The target is DnaJ homolog subfamily B member 8-like isoform X2, from lamiids.

Target sequence: MESSRGPPSYYSILGVNAESSDEEIRRAYLKLAMQWHPDKWTKNPTQLGEAKQKFQQIQEAYLVLSDHSKRTMYNAGAYDLDEDNEEIEVGVCLECPDLNY

Starting minibinder: QKIIIKSLSELEDYVIQLIQNPEKADQFDSIIDYAENEIDDVDDLESILERLEENYPEDFVYEYIKSEFRRIIRKKRKKSQ

Predicted structure:
């Protein structure tokens, strides 16, 4: 149903909204990254796994929301991690001279 | 939690406190705002970065601060041109 997607939106993960500027998104990301960075949790091994998962969620949200093309696709409901699997096709042109630039 | 920074020396102290206590991340905005709005001489920011690099060369919080200070320095140098 409406709650079946599981993870919260990328905006809610960073604590920002769909109207937020690039600077607001960057600052929100950096503050959360400082808070959840795994290096800060090494003395709490039972919590380290949770910190790594939180950090990964924060990084994924920023990867999408900091890229204008990806953010536009995300807002339109067109962005999908399965479409990112086409990165494999990009990697197969390692010998292409045009792609070396 | 907003903080009031009154001098270059206090700016450096708050940066060090954030490096040592990442839970104070809510002070990040005040630190960056002070560096961007109240510091006129980019050499002051460069001097802070030199000392931080010497004392915290691989600290992840420092790397975020370095990235932001370098962005501010670039902006101020373009404005002076």
């Amino acid at each position: 149903m409406e709650s079946s997607r599981g993870p919260p939106s990328y905006y809610s993960i960073l604590g920002v909204n769909a109207e937020s500027s690039d600077e607001e998104i960057r600052r929100a990301y950096l503050k959360l990254a400082m808070q959840w960075h795994p290096d800060k949790w090494t003395k709490n091994p039972t919590q380290l796994g949770e910190a790594k998962q939180k950090f990964q969620q924060i990084q994924e949200a920023y990867l999408v929301l900091s890229d204008h093309s990806k953010r536009t696709m995300y807002n339109a409901g067109a962005y999908d991690l399965d479409e990112d699997n086409e990165e494999i096709e990009v990697g197969v042109c390692l010998e292409c001279p045009d792609l070396n630039y | 939690q907003k903080i009031i920074i009154k001098s270059l020396s206090e700016l450096e102290d708050y940066v060090i406190q954030l490096i040592q206590n990442p839970e104070k991340a809510d002070q990040f905005d005040s630190i960056i705002d002070y560096a961007e709005n109240e510091i006129d001489d980019v050499d002051d920011l460069e001097s802070i970065l030199e000392r931080l690099e010497e004392n915290y060369p691989e600290d992840f919080v420092y790397e975020y601060i370095k990235s932001e200070f370098r962005r501010i320095i670039r902006k101020k140098r373009k404005k002076s041109q």

Every structure and binding outcome described here comes from computational prediction, not from measurement.

Problem: Does D33K/F60Y favour or disfavour binding to the target?

Solution: It is predicted to disfavour binding. On binder helix 2, Asp33 forms a salt bridge with target Arg27, whereas Lys33 puts a positive charge against that arginine. Nearby, binder Asp29 loses its hold on target Lys31, and binder Ile32 comes away from Arg27. Binder position 60 touches target His37 with either ring, so the charge reversal is the likelier cause. The starting design remains the parent sequence.

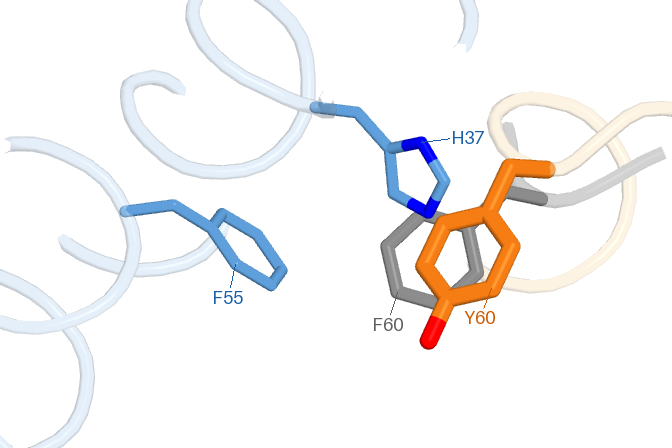
F60Y beside target His37 and Phe55, with the old side chain in gray, the new one in orange and target residues in blue. Here and below, any dashes link polar atoms that lie close in one sampled model; the description keeps to bonds found in a majority of the models.

Problem: Is the L18Y/F60D variant a stronger binder than the parent sequence, or a weaker one?

Solution: A weaker one, by prediction. On binder helix 1, Tyr18 rests against target Met34 as leucine did. On helix 4, Asp60 still meets target His37, but replaces an aromatic ring with a negative charge near target Asp39. That repulsion may outweigh new contacts elsewhere with target Gln35 and Lys40, although neither edit is tested alone.

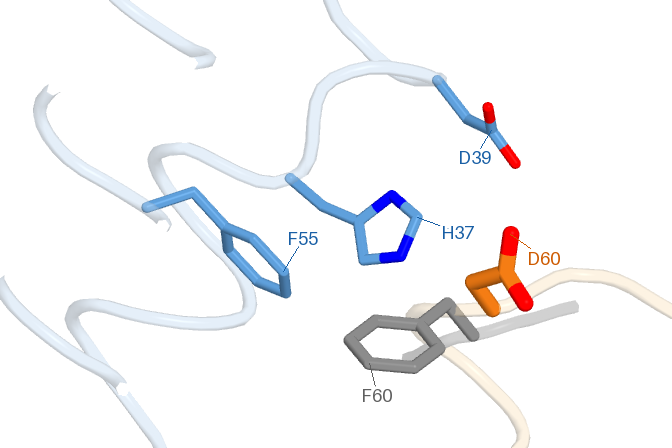
F60D with target His37, Asp39 and Phe55.

Problem: Does V61L make this binder stickier to the target?

Solution: No, it is predicted to be far less sticky. Val61, on binder helix 4, sits against target Met34, and with leucine there the binder cannot be reliably placed on the target. Both side chains are hydrophobic, which suggests a problem of shape: the longer leucine may not fit where the compact valine does.

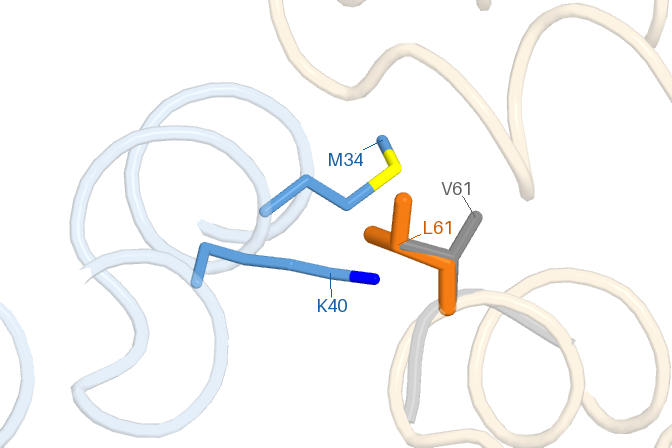
V61L laid onto the parent's pose, with target Met34 and Lys40.

Problem: Does I19V/A25R impair binding to the target?

Solution: Yes, predicted binding is severely impaired. In the parent sequence, Ile19 only grazes target Lys40, while Ala25 on helix 2 lies against target Lys31. The variant has no trustworthy bound structure to inspect. A bulky, positive arginine beside that lysine is a plausible cause, but the shorter side chain at binder position 19 could contribute.

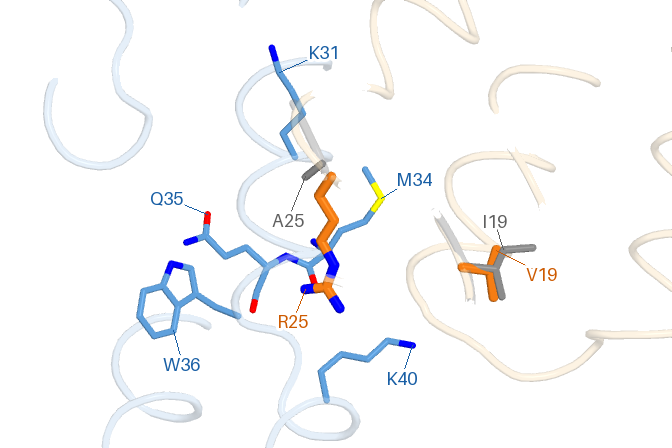
I19V/A25R laid onto the parent's pose, with target Lys31, Met34, Gln35, Trp36 and Lys40.

Problem: Is binding favoured or disfavoured by I32L?

Solution: It is favoured in the prediction. Leucine on binder helix 2 leans on target Arg27 just as isoleucine did, and binder Ala25 now reaches target Gln35. Arginine has a hydrocarbon stem that suits a nonpolar neighbour, and moving that neighbour's branch point may let the helix settle more snugly. I32L joins the parent sequence.

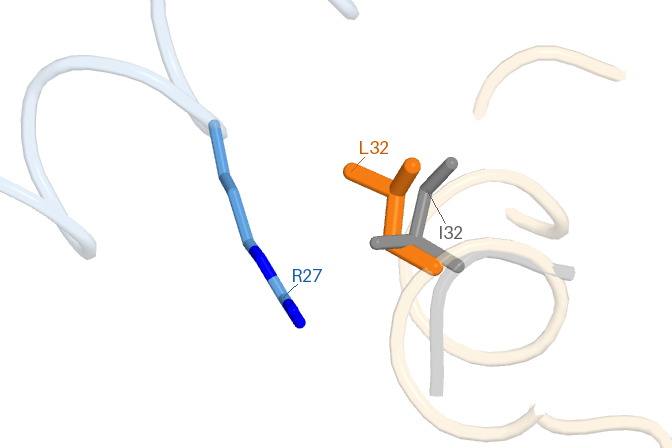
I32L with target Arg27.

Problem: Which better describes the R71A variant: a stronger binder than the parent sequence, or a weaker one?

Solution: A weaker one, as modelled. Arg71 on binder helix 4 lies against target Arg26 despite their shared positive charge. Alanine removes the repulsion but also the contact, and the binder loses the packing of Ala25 on target Gln35 and Phe28 on target Lys31. The arginine's packing seems to be worth more than its charge costs.

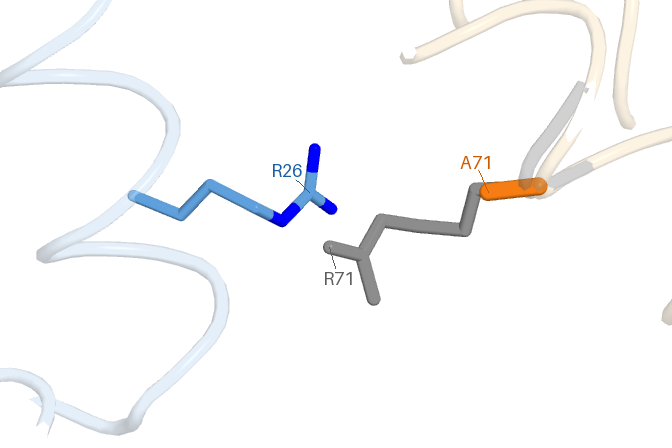
R71A with target Arg26.

Problem: Does R71Y make the binder stickier?

Solution: No, it is expected to be less sticky. Tyrosine is much larger than alanine, yet it too fails to keep the contact that binder Arg71 makes with target Arg26. Bulk alone appears insufficient, and arginine's flexible reach may be what matters.

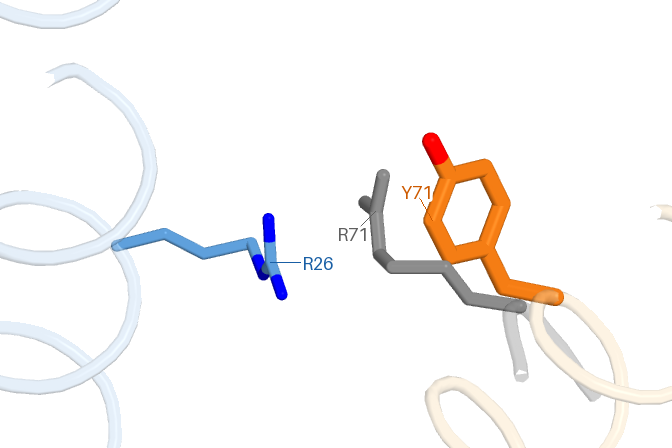
R71Y with target Arg26.

Problem: Is binding impaired by E36Y/I65L?

Solution: Yes, computed binding is impaired. Glu36 on binder helix 2 sits near the like-charged target Glu23, but in this parent it also forms a salt bridge with target Arg27. Ile65 on helix 4 just brushes target Met34. Neither replacement makes lasting contact, and the lost salt bridge looks the greater cost, though the pair does not separate the effects.

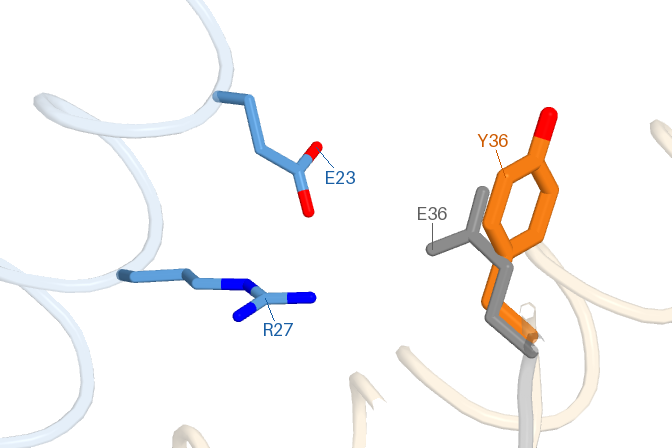
E36Y with target Glu23 and Arg27.

Problem: Does E68D work for or against binding?

Solution: Strongly against it, the prediction says. Glu68 on binder helix 4 pairs with target Arg26 and lies against target Leu30. Asp68 keeps both interactions, while binder Ala25 slips away from target Gln35. These contacts do not explain so large a drop. Perhaps the shorter side chain keeps its salt bridge only by pulling the binder out of position.

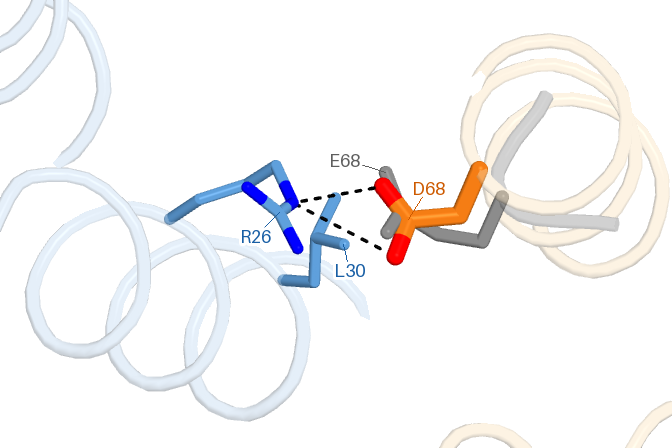
E68D with target Arg26 and Leu30.

Problem: Does F60Y/R70Y give a stronger binder than the parent sequence, or a weaker one?

Solution: A stronger one, by prediction. Binder Phe60 nestles among target Met34, His37, Asp39 and Lys40. Tyr60 gives up Lys40 but keeps the rest and adds a hydrogen bond to the backbone of Met34, something a ring tipped with a hydroxyl is well suited to do. Binder position 70 has no stable target contact before or after, so Tyr60 is the likelier contributor, though it is not isolated. This also supports suspecting D33K in the first step. Both edits enter the parent sequence.

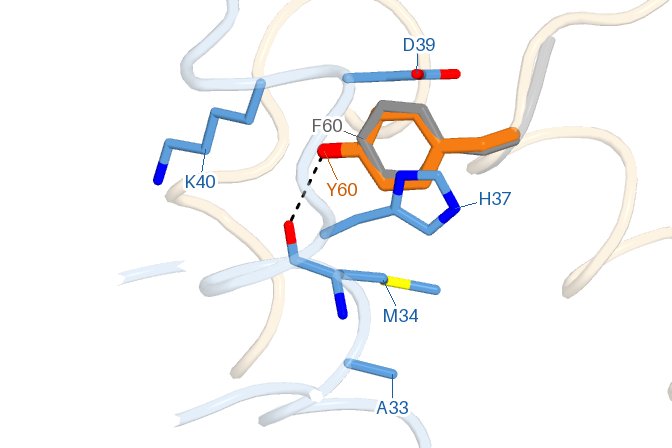
F60Y with target Ala33, Met34, His37, Asp39 and Lys40.

Problem: Is the binder stickier with F28L/R74E?

Solution: Yes, it is modelled as stickier. On binder helix 2, Phe28 covers target Leu30 and Met34, and Leu28 reaches target Lys31 as well. Leucine may fit this nonpolar patch better than a flat ring does. Binder position 74 stays clear of the target, but its switch to a negative charge could suit a positive target face from a distance, so either edit may help. The gain comes even though binder Asp33 now lies near the like-charged target Glu23. Both edits are carried forward.

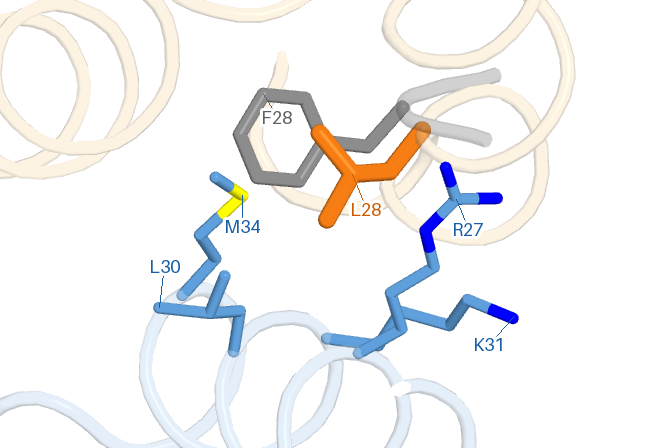
F28L with target Arg27, Leu30, Lys31 and Met34.

Problem: Does E68H/R71D impair binding?

Solution: Yes, predicted binding suffers greatly. Binder Glu68's salt bridge to target Arg26 and its contact with target Leu30 give way to a histidine that touches Arg26 and hydrogen bonds to target Glu23. Binder Asp71 turns a like-charge pairing with Arg26 into a salt bridge. Elsewhere, binder Glu36 and Ser67 gain polar links to target Arg27 and Arg26 respectively, while binder Tyr64 leaves target His37. The new polar contacts apparently cannot replace the original fit, in keeping with the single edits at both positions.

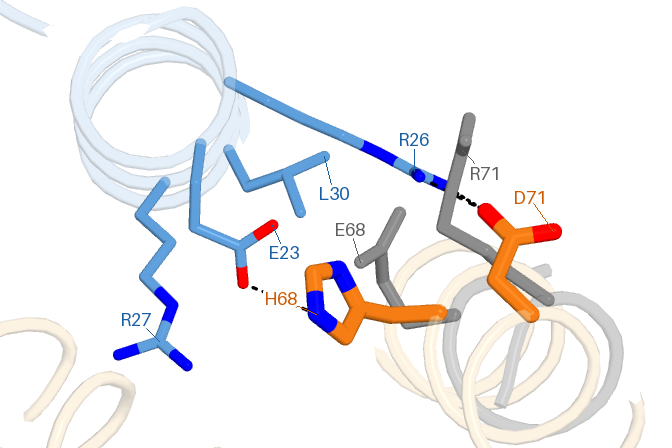
E68H/R71D with target Glu23, Arg26, Arg27 and Leu30.

Problem: Does D29E/L32Q favour or disfavour binding?

Solution: It is computed to disfavour binding sharply. Binder Asp29 bridges target Arg27 and Lys31, but Glu29 holds only Arg27, and binder Leu28 also loses touch with Lys31. Binder Gln32 stays against Arg27 and adds a hydrogen bond to it, at the price of leucine's nonpolar surface. Either the release of Lys31 or the added polarity could be responsible.

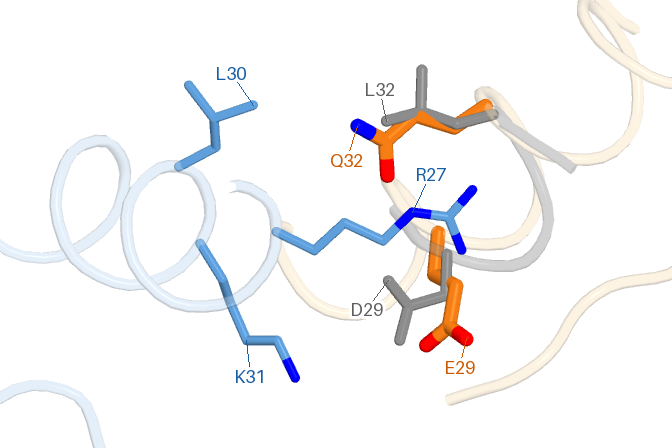
D29E/L32Q with target Arg27, Leu30 and Lys31.

Problem: Is the E23D/Y64Q variant a stronger or a weaker binder than the parent sequence?

Solution: A weaker one, in the prediction. In a binder loop, Asp23 turns a glancing contact with target Lys40 into a salt bridge. On helix 4, however, Tyr64 spans target Leu30, Ala33, Met34 and His37, and Gln64 keeps only Leu30 and Met34. Binder Tyr60 picks up target Ala33 but loses its hydrogen bond to Met34 and its contact with target Asp39. The Tyr64 ring probably both covers the target and steadies its neighbour.

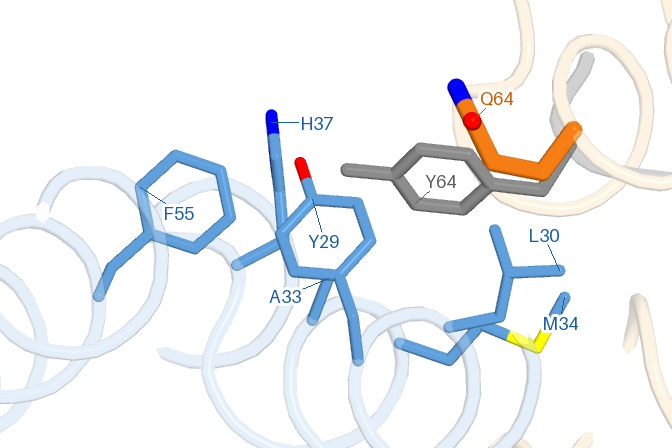
Y64Q with target Tyr29, Leu30, Ala33, Met34, His37 and Phe55.

Problem: Does D33W/R71W make this binder stickier to the target?

Solution: No, it is predicted to be much less sticky. Binder Asp33's salt bridge with target Arg27 disappears, as does binder Arg71's packing against target Arg26, and neither tryptophan finds a stable partner. Binder Leu28 also parts from target Lys31. Removing the like charges near target Glu23 and Arg26 seems poor compensation for those losses.

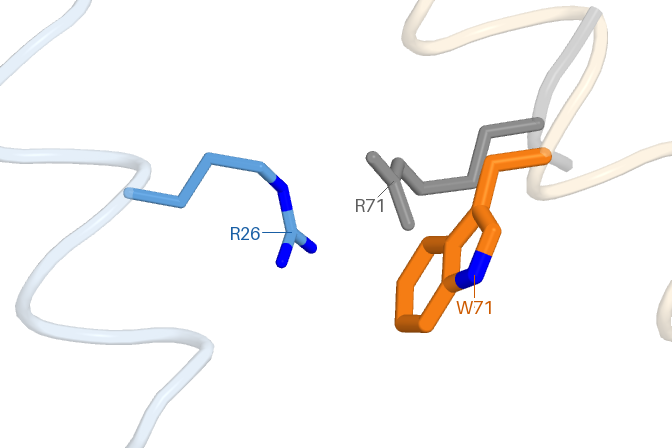
R71W with target Arg26.

Problem: Does E63K impair binding to the target?

Solution: No, predicted binding is left about intact. Position 63 on binder helix 4 has no persistent target contact as either glutamate or lysine, which probably explains why it tolerates a charge reversal. With no clear gain, the parent sequence keeps Glu63.

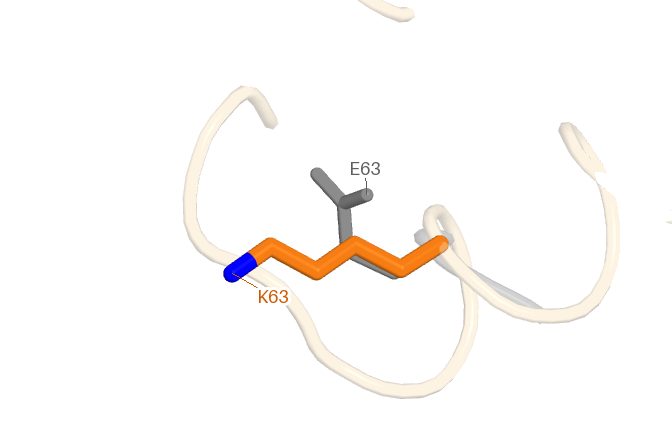
E63K, with no target residue close enough to be drawn.

Problem: Is binding favoured or disfavoured by D29R/Y60L?

Solution: It is heavily disfavoured in the prediction, and no dependable bound arrangement emerges. Binder Arg29 puts a positive charge where aspartate paired with target Arg27 and Lys31. Binder Leu60 lacks both the ring that lay against target Met34, His37 and Asp39 and the hydroxyl for a hydrogen bond. Either edit could plausibly do the damage, and neither is kept.

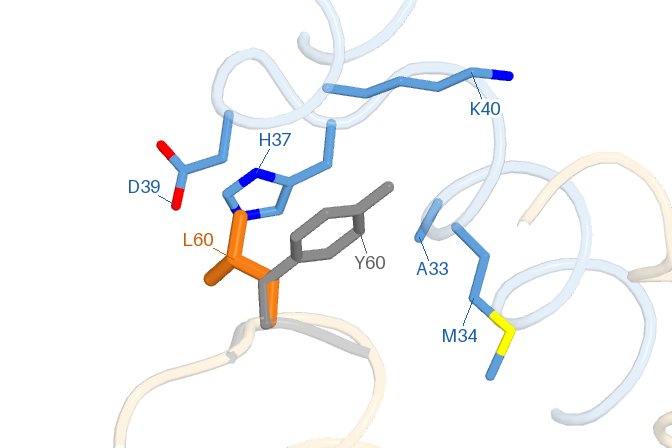
Y60L laid onto the parent's pose, with target Ala33, Met34, His37, Asp39 and Lys40.

The best design overall carries F28L/I32L/F60Y/R70Y/R74E. It is predicted to bind far better than the starting design, and its interface is modelled with confidence.

Final sequence: QKIIIKSLSELEDYVIQLIQNPEKADQLDSILDYAENEIDDVDDLESILERLEENYPEDYVYEYIKSEFYRIIEKKRKKSQ

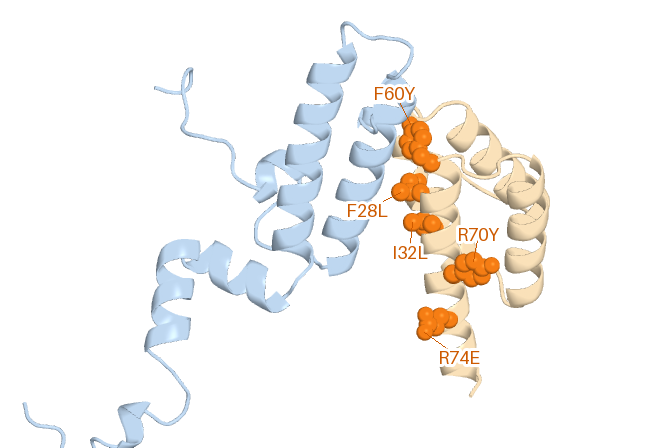
The whole final complex, with the target in pale blue, the binder in pale orange and side chains that differ from the start as orange spheres.

So what does this target want from a binder? The predictions favour a closely fitted nonpolar cover over target Leu30 and Met34, built from binder Leu18, Ala25, Leu28, Val61 and Tyr64. Compact side chains appear to suit positions 25 and 61, and aromatic rings suit 60 and 64, with Tyr60 also bonding to the target backbone. Next door, target Arg26, Arg27 and Lys31 call for acidic partners, supplied by binder Asp29, Asp33 and Glu68, with Leu32 and Arg71 packing against the target's arginines.

The predictions argue against positive charges at binder positions 25, 29 and 33, a negative charge at 60, and glutamine at 32 or 64, though these warnings all come from paired edits. Single edits give the clearest advice: keep valine at 61 rather than leucine, keep the full length of glutamate at 68, and do not discard Arg71 merely because it sits beside another positive charge.